A methionine lies exposed on a β-strand of the target, a cystatin domain-containing protein from Novosphingobium piscinae, with leucines and charged residues around it. All structures and binding outcomes described here come from computation, and none has been measured.

Target sequence: MPAPPPAAAPVPAAPLVGGFSPVRRGAPELGPVVKAAVAHLTPARHARARLLMAERQVVAGSHYRLLLKLRDGSVWRVMVWQRLDRSLQITEAVRTLS

Starting minibinder, 94 residues: GKASFLKFLDGFLKKGRKILERAEKAFKKAKGSKKDRARMRRKIKNFRDMLKVLELLRKKVKKLKDEKEVRAFIRENGHFTPEVIERNLRRALQ

A model of the two together, with the target as the first chain:
């Protein structure tokens, strides 16, 4: 029997209607999202990246906008859609600040 | 506008470099458990990386032509408003 989906209620603290709100870098819900983003950017096993910033928009699941720094110094904006069934899709990955 | 945003970044970088320097000196003199020292080392490294990102942001903004391009870039990235920058720096060493 698969584990039930997380039932954690979203708490958009700021009234950013339809917009992105900040998410703490240490927030536990970010782990799978960041892992998926890093795997997309660099398929190399055990690749390391530093999560610099994260935002979330709650629309039909959650859309995460991540700012990641890879080991080679490049900085990337990665959009990850977490659907209501918790599946993850990379919807955008763009190198930025270069 | 562009000039005021660059001035904001310069002010934040100046303050941030001082904070980093003080934290690095305190860490070198501090004693504590291996776990506490590792945690502080990671926080300092995260803060240093944040300052490096702000330096890159400053260079990118300086190359943009005008205020319209700066607003579009910040809007597209979403992370680089003064409020967000300030919040992340405040949290980096907590």
């Amino acid at each position: 029997m698969p584990a039930p989906p997380p039932a954690a209620a979203p708490v958009p603290a700021a009234p950013l209607v339809g917009g992105f709100s900040p998410v703490r870098r240490g927030a536990p819900e970010l782990g799978p999202v960041v892992k998926a983003a890093v795997a997309h950017l660099t398929p190399a096993r055990h690749a390391r990246a530093r999560l610099l910033m994260a935002e979330r928009q709650v629309v039909a699941g959650s859309h995460y906008r991540l700012l990641l720094k890879l080991r080679d110094g490049s900085v990337w904006r990665v959009m990850v859609w977490q659907r209501l069934d918790r599946s993850l899709q990379i919807t955008e990955a763009v190198r930025t600040l270069s | 506008g562009k000039a005021s945003f660059l001035k904001f970044l310069d002010g934040f970088l100046k303050k941030g470099r001082k904070i980093l320097e003080r934290a690095e000196k305190a860490f070198k003199k501090a004693k504590g458990s291996k776990k506490d020292r590792a945690r502080m080392r990671r926080k300092i490294k995260n803060f240093r990386d944040m300052l490096k990102v702000l330096e890159l942001l400053r260079k990118k903004v300086k190359k943009l032509k005008d205020e319209k391009e700066v607003r579009a870039f910040i809007r597209e990235n979403g992370h680089f408003t003064p409020e967000v920058i300030e919040r992340n720096l405040r949290r980096a060493l907590q």

That methionine is Met53, which joins Leu52, Leu67 and Leu97 in a hydrophobic patch on the target. The binder covers the patch mainly with helix 2 and the loop between helices 3 and 4. Polar contacts reach target Arg50, Glu55, Arg65, Lys69, Arg77 and Thr96. Each round modifies the best design so far and is compared with it.

## Round 1: G78P+H79M+F80L

Predicted affinity decreases with G78P+H79M+F80L. In the binder's loop, His79 hydrogen-bonds to target Glu55 and the Arg65 backbone, while Phe80 rests on target Met53, Leu67 and Leu97. The variant has no reliable pose. Losing either ring could matter, as could stiffening the loop with proline.

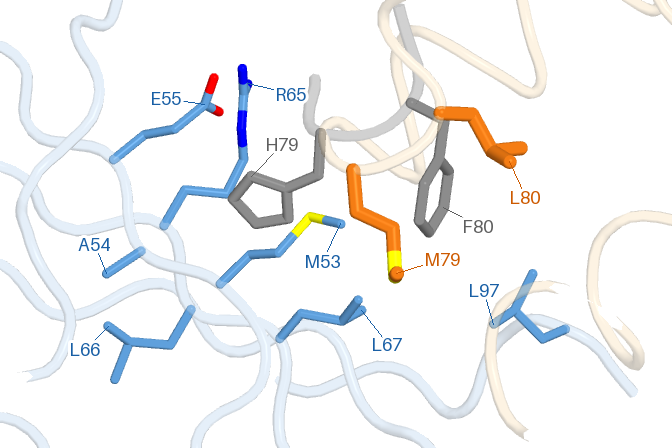
H79M and F80L on the earlier pose near target Met53, Glu55 and Leu67, with old side chains gray, new ones orange and target residues blue. In every panel, a dashed line is a polar contact in that particular model; the discussion ignores those that don't recur across predictions.

## Round 2: V53M+K60T+E76F

V53M+K60T+E76F is predicted to be deleterious. On binder helix 2, Val53 touches target Leu52 and Lys60 grazes target Ser98; on helix 3, Glu76 forms a salt bridge with target Arg77. Phenylalanine cannot keep that bridge, and methionine may crowd the valine's space, but the variant's placement is too uncertain to tell.

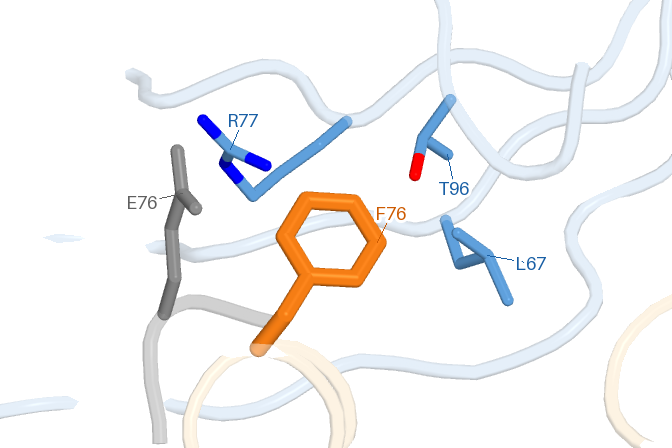
E76F on the earlier pose, beside target Leu67, Arg77 and Thr96.

## Round 3: K45F+H79I+R91D

K45F+H79I+R91D is predicted to be neutral and is not kept. Binder Phe45, on helix 2, still touches target Arg50 without lysine's repelling charge. Binder Ile79 retains hydrophobic contact but lacks histidine's hydrogen bonds, and Asp91 on helix 4 only brushes target Arg25. Gains and losses may cancel in the shifted pose.

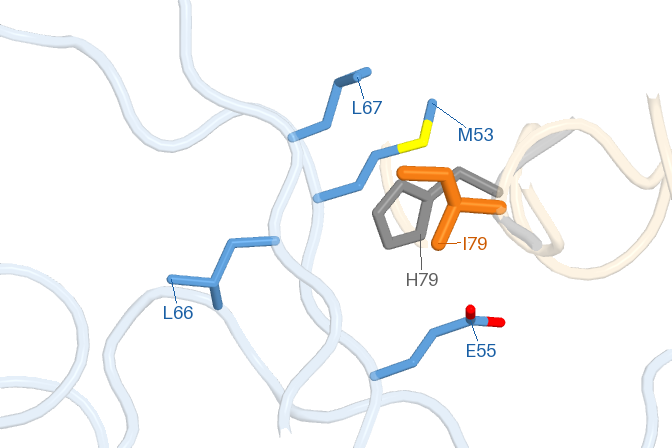
H79I near target Met53, Glu55 and Leu67, with the old binder laid onto the new pose.

## Round 4: D49N

D49N alone is predicted to diminish binding. Asp49, on binder helix 2, forms salt bridges with target Arg50 and Lys69. Asparagine has a similar shape but no charge, and the variant cannot be placed with confidence. This suggests that the starting design depends on an acid facing that basic pair.

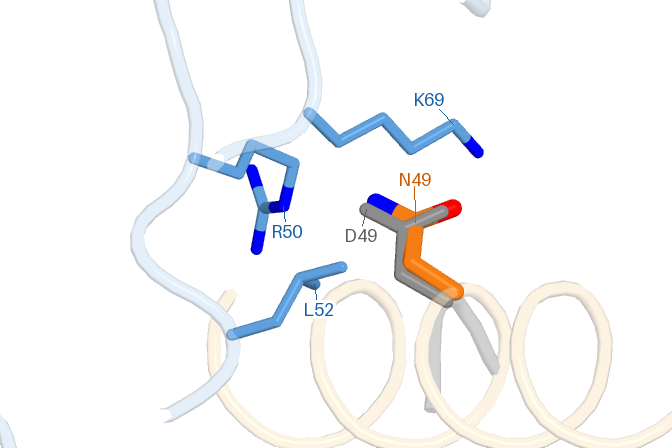
D49N on the earlier pose, with target Arg50, Leu52 and Lys69.

## Round 5: N88H

Predicted affinity stays about the same with N88H, which is set aside. Asn88, on binder helix 4, touches target Met53; histidine also reaches target Pro22 and hydrogen-bonds to Glu55. However, the pose shifts and binder Phe73 leaves target Leu97, perhaps offsetting the gain.

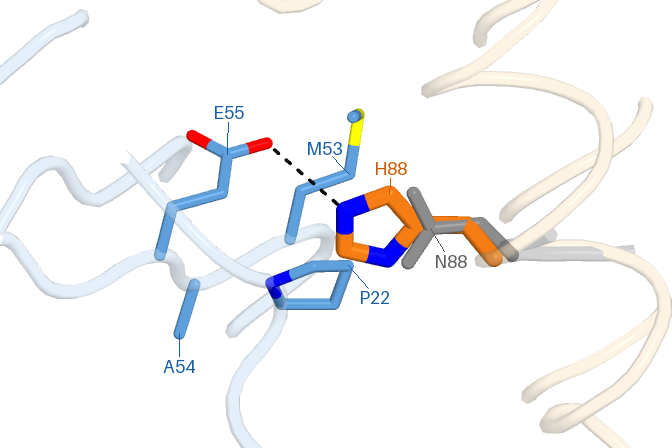
N88H near target Pro22, Met53 and Glu55, with the old binder laid onto the new pose.

## Round 6: K45S+L57K+F80I

With K45S+L57K+F80I, predicted affinity decreases, and no dependable pose emerges. Serine removes a positive charge near target Arg50, but binder Leu57 and Phe80 both originally lie against target Leu97. Putting a charge beside that leucine and shrinking the aromatic side chain plausibly outweighs any relief.

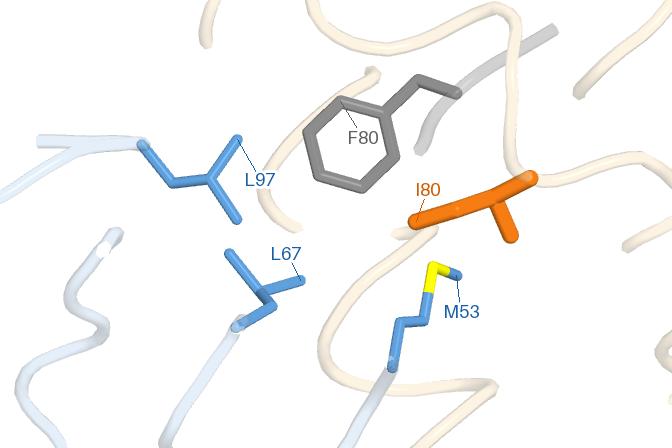
F80I on the earlier pose, among target Met53, Leu67 and Leu97.

## Round 7: L56T+F73Y+E76K

L56T+F73Y+E76K is predicted to diminish binding. Binder Leu56 and Phe73 both contact target Leu97, and each replacement brings a hydroxyl to that hydrophobic spot. Binder Lys76 could also repel target Arg77, which glutamate attracts. With the new geometry unresolved, both explanations remain inferences.

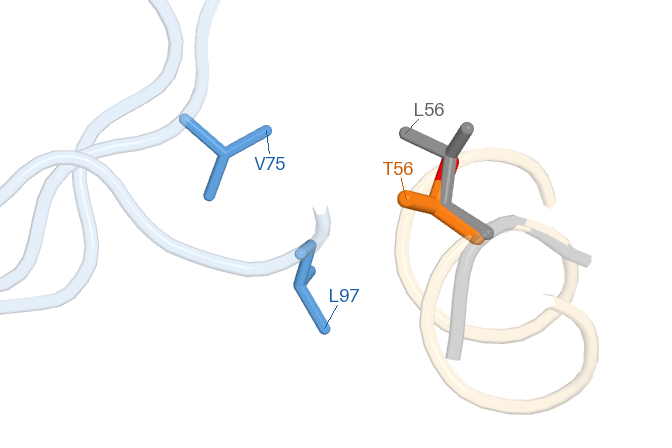
L56T on the earlier pose, near target Val75 and Leu97.

## Round 8: L56V+L57P+F80M

The combination L56V+L57P+F80M is predicted to be deleterious. The original binder residues all press against target Leu97, and the variant finds no convincing position. Valine has less reach, proline may disrupt helix 2, and methionine trades a flat ring for a flexible chain.

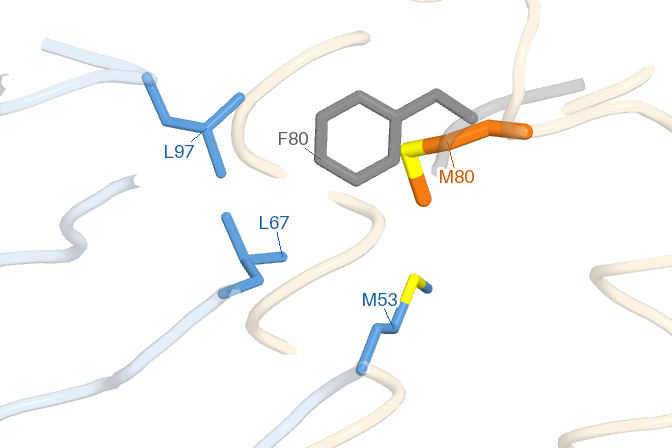
F80M on the earlier pose, against target Met53, Leu67 and Leu97.

## Round 9: E76P+N88D+A92N

Predicted affinity decreases for E76P+N88D+A92N, so the starting design remains the best so far. Proline removes the binder's salt bridge to target Arg77 and may distort helix 3. Binder Asp88 would put a charge by target Met53 and acidic Glu55, while binder Ala92 originally just skims target Arg25. No trustworthy pose shows which change matters.

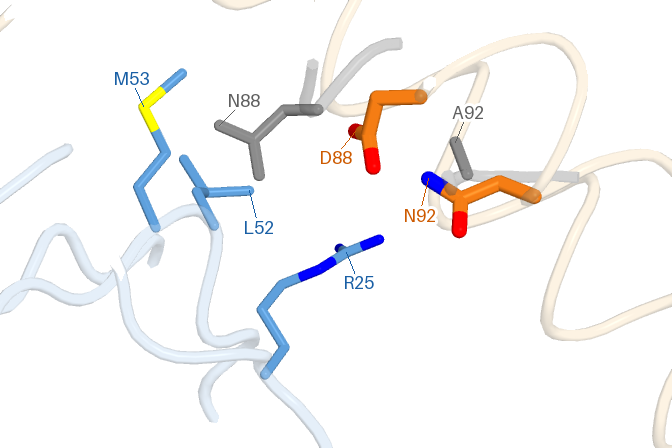
N88D and A92N on the earlier pose, with target Arg25, Leu52 and Met53.

## Round 10: G78N+H79M+N88H

G78N+H79M+N88H is predicted to boost binding greatly and is carried forward. Where glycine makes little contact, binder Asn78 hydrogen-bonds to target Arg65. Binder Met79 gives up histidine's hydrogen bonds and lies across target Met53, Arg65, Leu67 and Arg77, while binder His88 bonds to target Glu55. The pose shifts, bringing binder Met50 onto target Met53 and separating binder Asp49 from target Lys69.

N88H is neutral alone, and H79M belongs to a deleterious set in round 1, so the substitutions may cooperate. Perhaps His88 takes over the polar role and frees position 79 for packing, although Asn78's share is unknown.

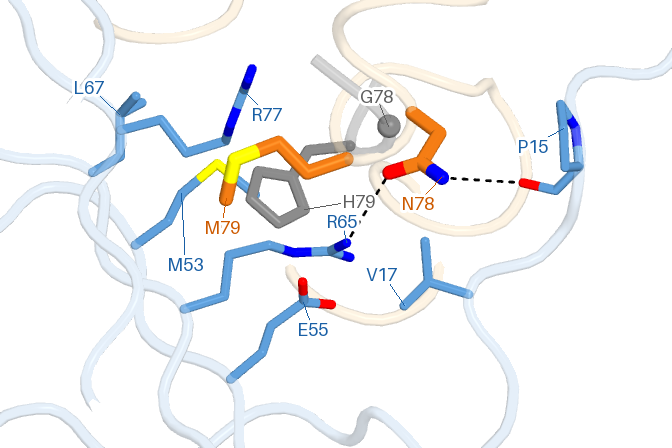
H79M and G78N near target Met53, Arg65, Leu67 and Arg77, with the old binder laid onto the new pose.

## Round 11: N46D+D49N+V84T

Predicted affinity increases with N46D+D49N+V84T, which is kept. On binder helix 2, Asp46 makes a salt bridge to target Arg25 in place of a backbone hydrogen bond. Binder Asn49 exchanges the bridge to target Arg50 for hydrogen bonds to target Arg25 and the Leu52 backbone. Position 84 on helix 4 stays marginal.

Why is D49N tolerated here, unlike in round 4? Possibly the bridge to target Lys69 is already gone and the new acid compensates as the pose moves.

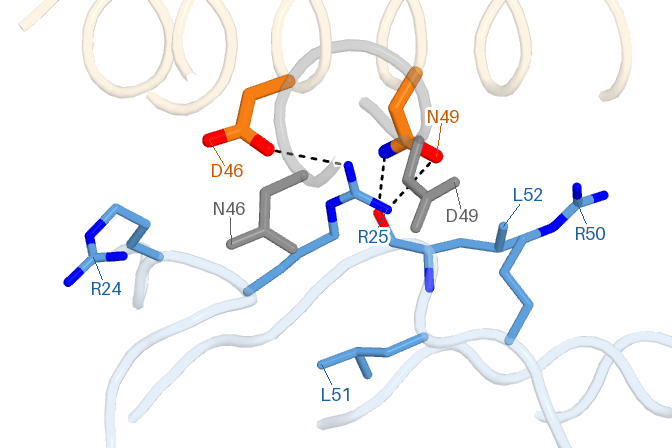
D49N and N46D beside target Arg25, Arg50 and Leu52.

## Round 12: K60S+T84L+R87F

K60S+T84L+R87F is predicted to be strongly deleterious. Beforehand, binder Lys60 leans on target Leu97, binder Thr84 grazes target Glu55, and binder Arg87 meets target Pro22. Serine may be too short, or the bulky hydrophobic pair may fit poorly on helix 4. Without a reliable pose, the size of the drop is unexplained.

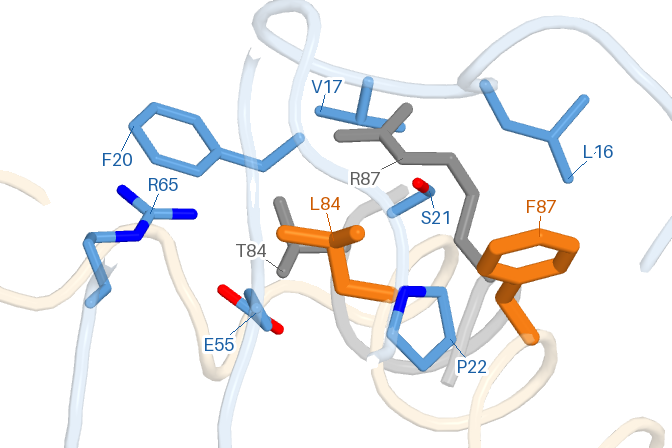
R87F and T84L near target Phe20, Pro22 and Glu55.

## Round 13: N49D+R87E+H88A

Predicted affinity decreases sharply with N49D+R87E+H88A. Binder Asp49 gains salt bridges to target Arg25 and Arg50, and binder Glu87 still touches target Pro22. Alanine, however, loses histidine's bond to target Glu55 and most of its packing on Pro22 and Met53. That loss is a plausible cause, along with binder Lys45 and Lys52 now approaching target arginines.

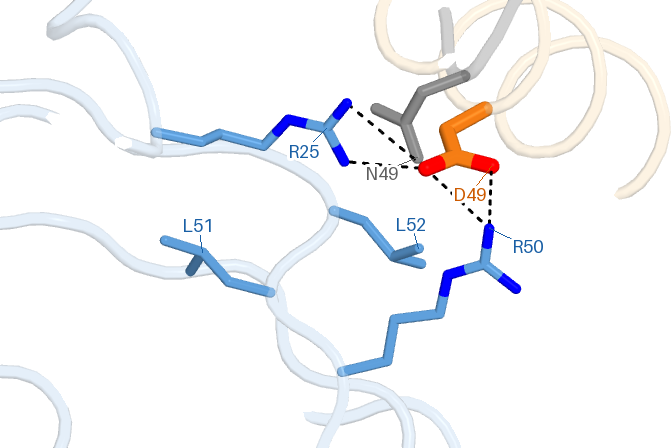
N49D with target Arg25, Arg50 and Leu52.

## Round 14: R87A

R87A is predicted to be neutral, and the binder keeps Arg87. Alanine still contacts target Pro22, while binder Phe73 regains target Leu97. Arginine's length and charge therefore seem dispensable here.

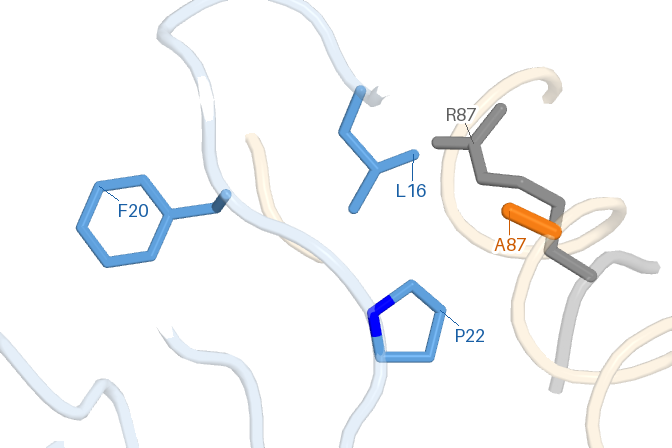
R87A beside target Leu16, Phe20 and Pro22.

## Round 15: K52E

K52E is predicted to be beneficial and joins the best design so far. Lys52, on binder helix 2, has no stable partner, whereas glutamate forms salt bridges with target Arg50 and Lys69. Binder Asn49 switches from target Arg25 to Arg50. The gain probably comes from again offering an acid to the basic pair that binder Asp49 engages at the start.

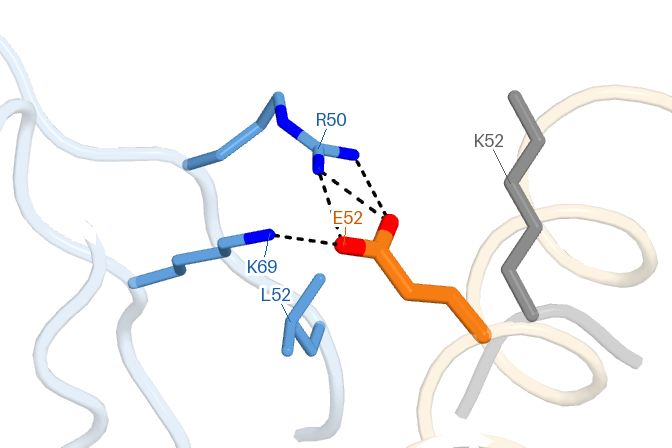
K52E with target Arg50, Leu52 and Lys69.

## Round 16: N49D+F80V+H88A

N49D+F80V+H88A is predicted to diminish binding. In a shifted pose, binder Asp49 pairs with target Arg25 and Arg50, and binder Val80 still reaches target Leu67 and Leu97. Binder Ala88 has no lasting contact. As in round 13, new salt bridges apparently fail to make up for losing histidine, though H88A is never tested alone.

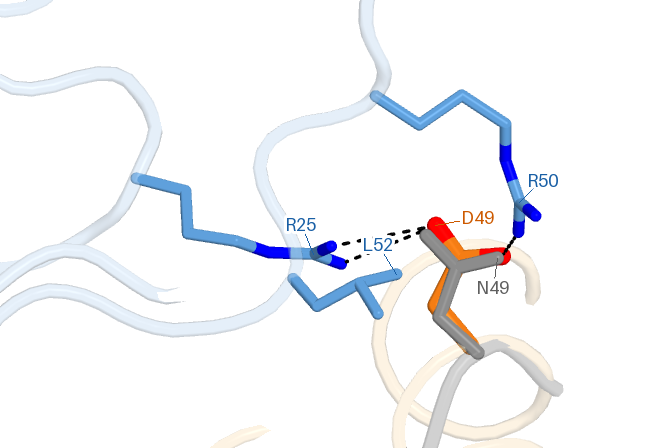
N49D near target Arg25, Arg50 and Leu52, with the old binder laid onto the new pose.

## What the predictions favor

The best design overall comes from round 15 and carries N46D+D49N+K52E+G78N+H79M+V84T+N88H. Its interface is confidently modelled, and its predicted binding is far stronger than the starting design's.

Final sequence: GKASFLKFLDGFLKKGRKILERAEKAFKKAKGSKKDRARMRRKIKDFRNMLEVLELLRKKVKKLKDEKEVRAFIRENNMFTPETIERHLRRALQ

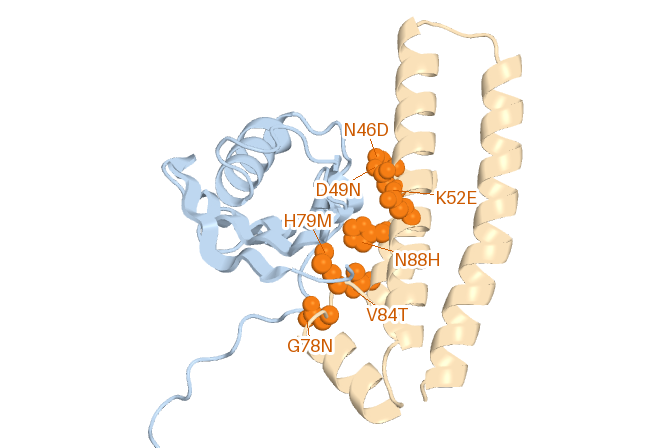
The final complex, with the target pale blue, the binder pale orange and side chains that differ from the start as orange spheres.

The predictions favor hydrophobic cover for the target's central patch. Binder Met50, Val53 and Met79 meet target Met53, while binder Leu56, Leu57, Phe73 and Phe80 gather around target Leu97.

At the rim, they favor matched polar partners: an acid such as binder Glu52 for target Arg50 and Lys69, and binder amides Asn49, Asn77 and Asn78 for target Arg50, Arg77 and Arg65, respectively. Alongside Asn78 and Met79, binder His88 supplies a ring that both packs and hydrogen-bonds to target Glu55. Binder position 87 can be as small as alanine.

The changes to avoid, judging mostly from combined substitutions, are prolines in the contacting helices or loop, smaller or more polar side chains around target Leu97, and removal of binder Glu76 or His88. The value of a charge appears to depend on its neighbors and the pose, so an added salt bridge does not guarantee higher predicted affinity.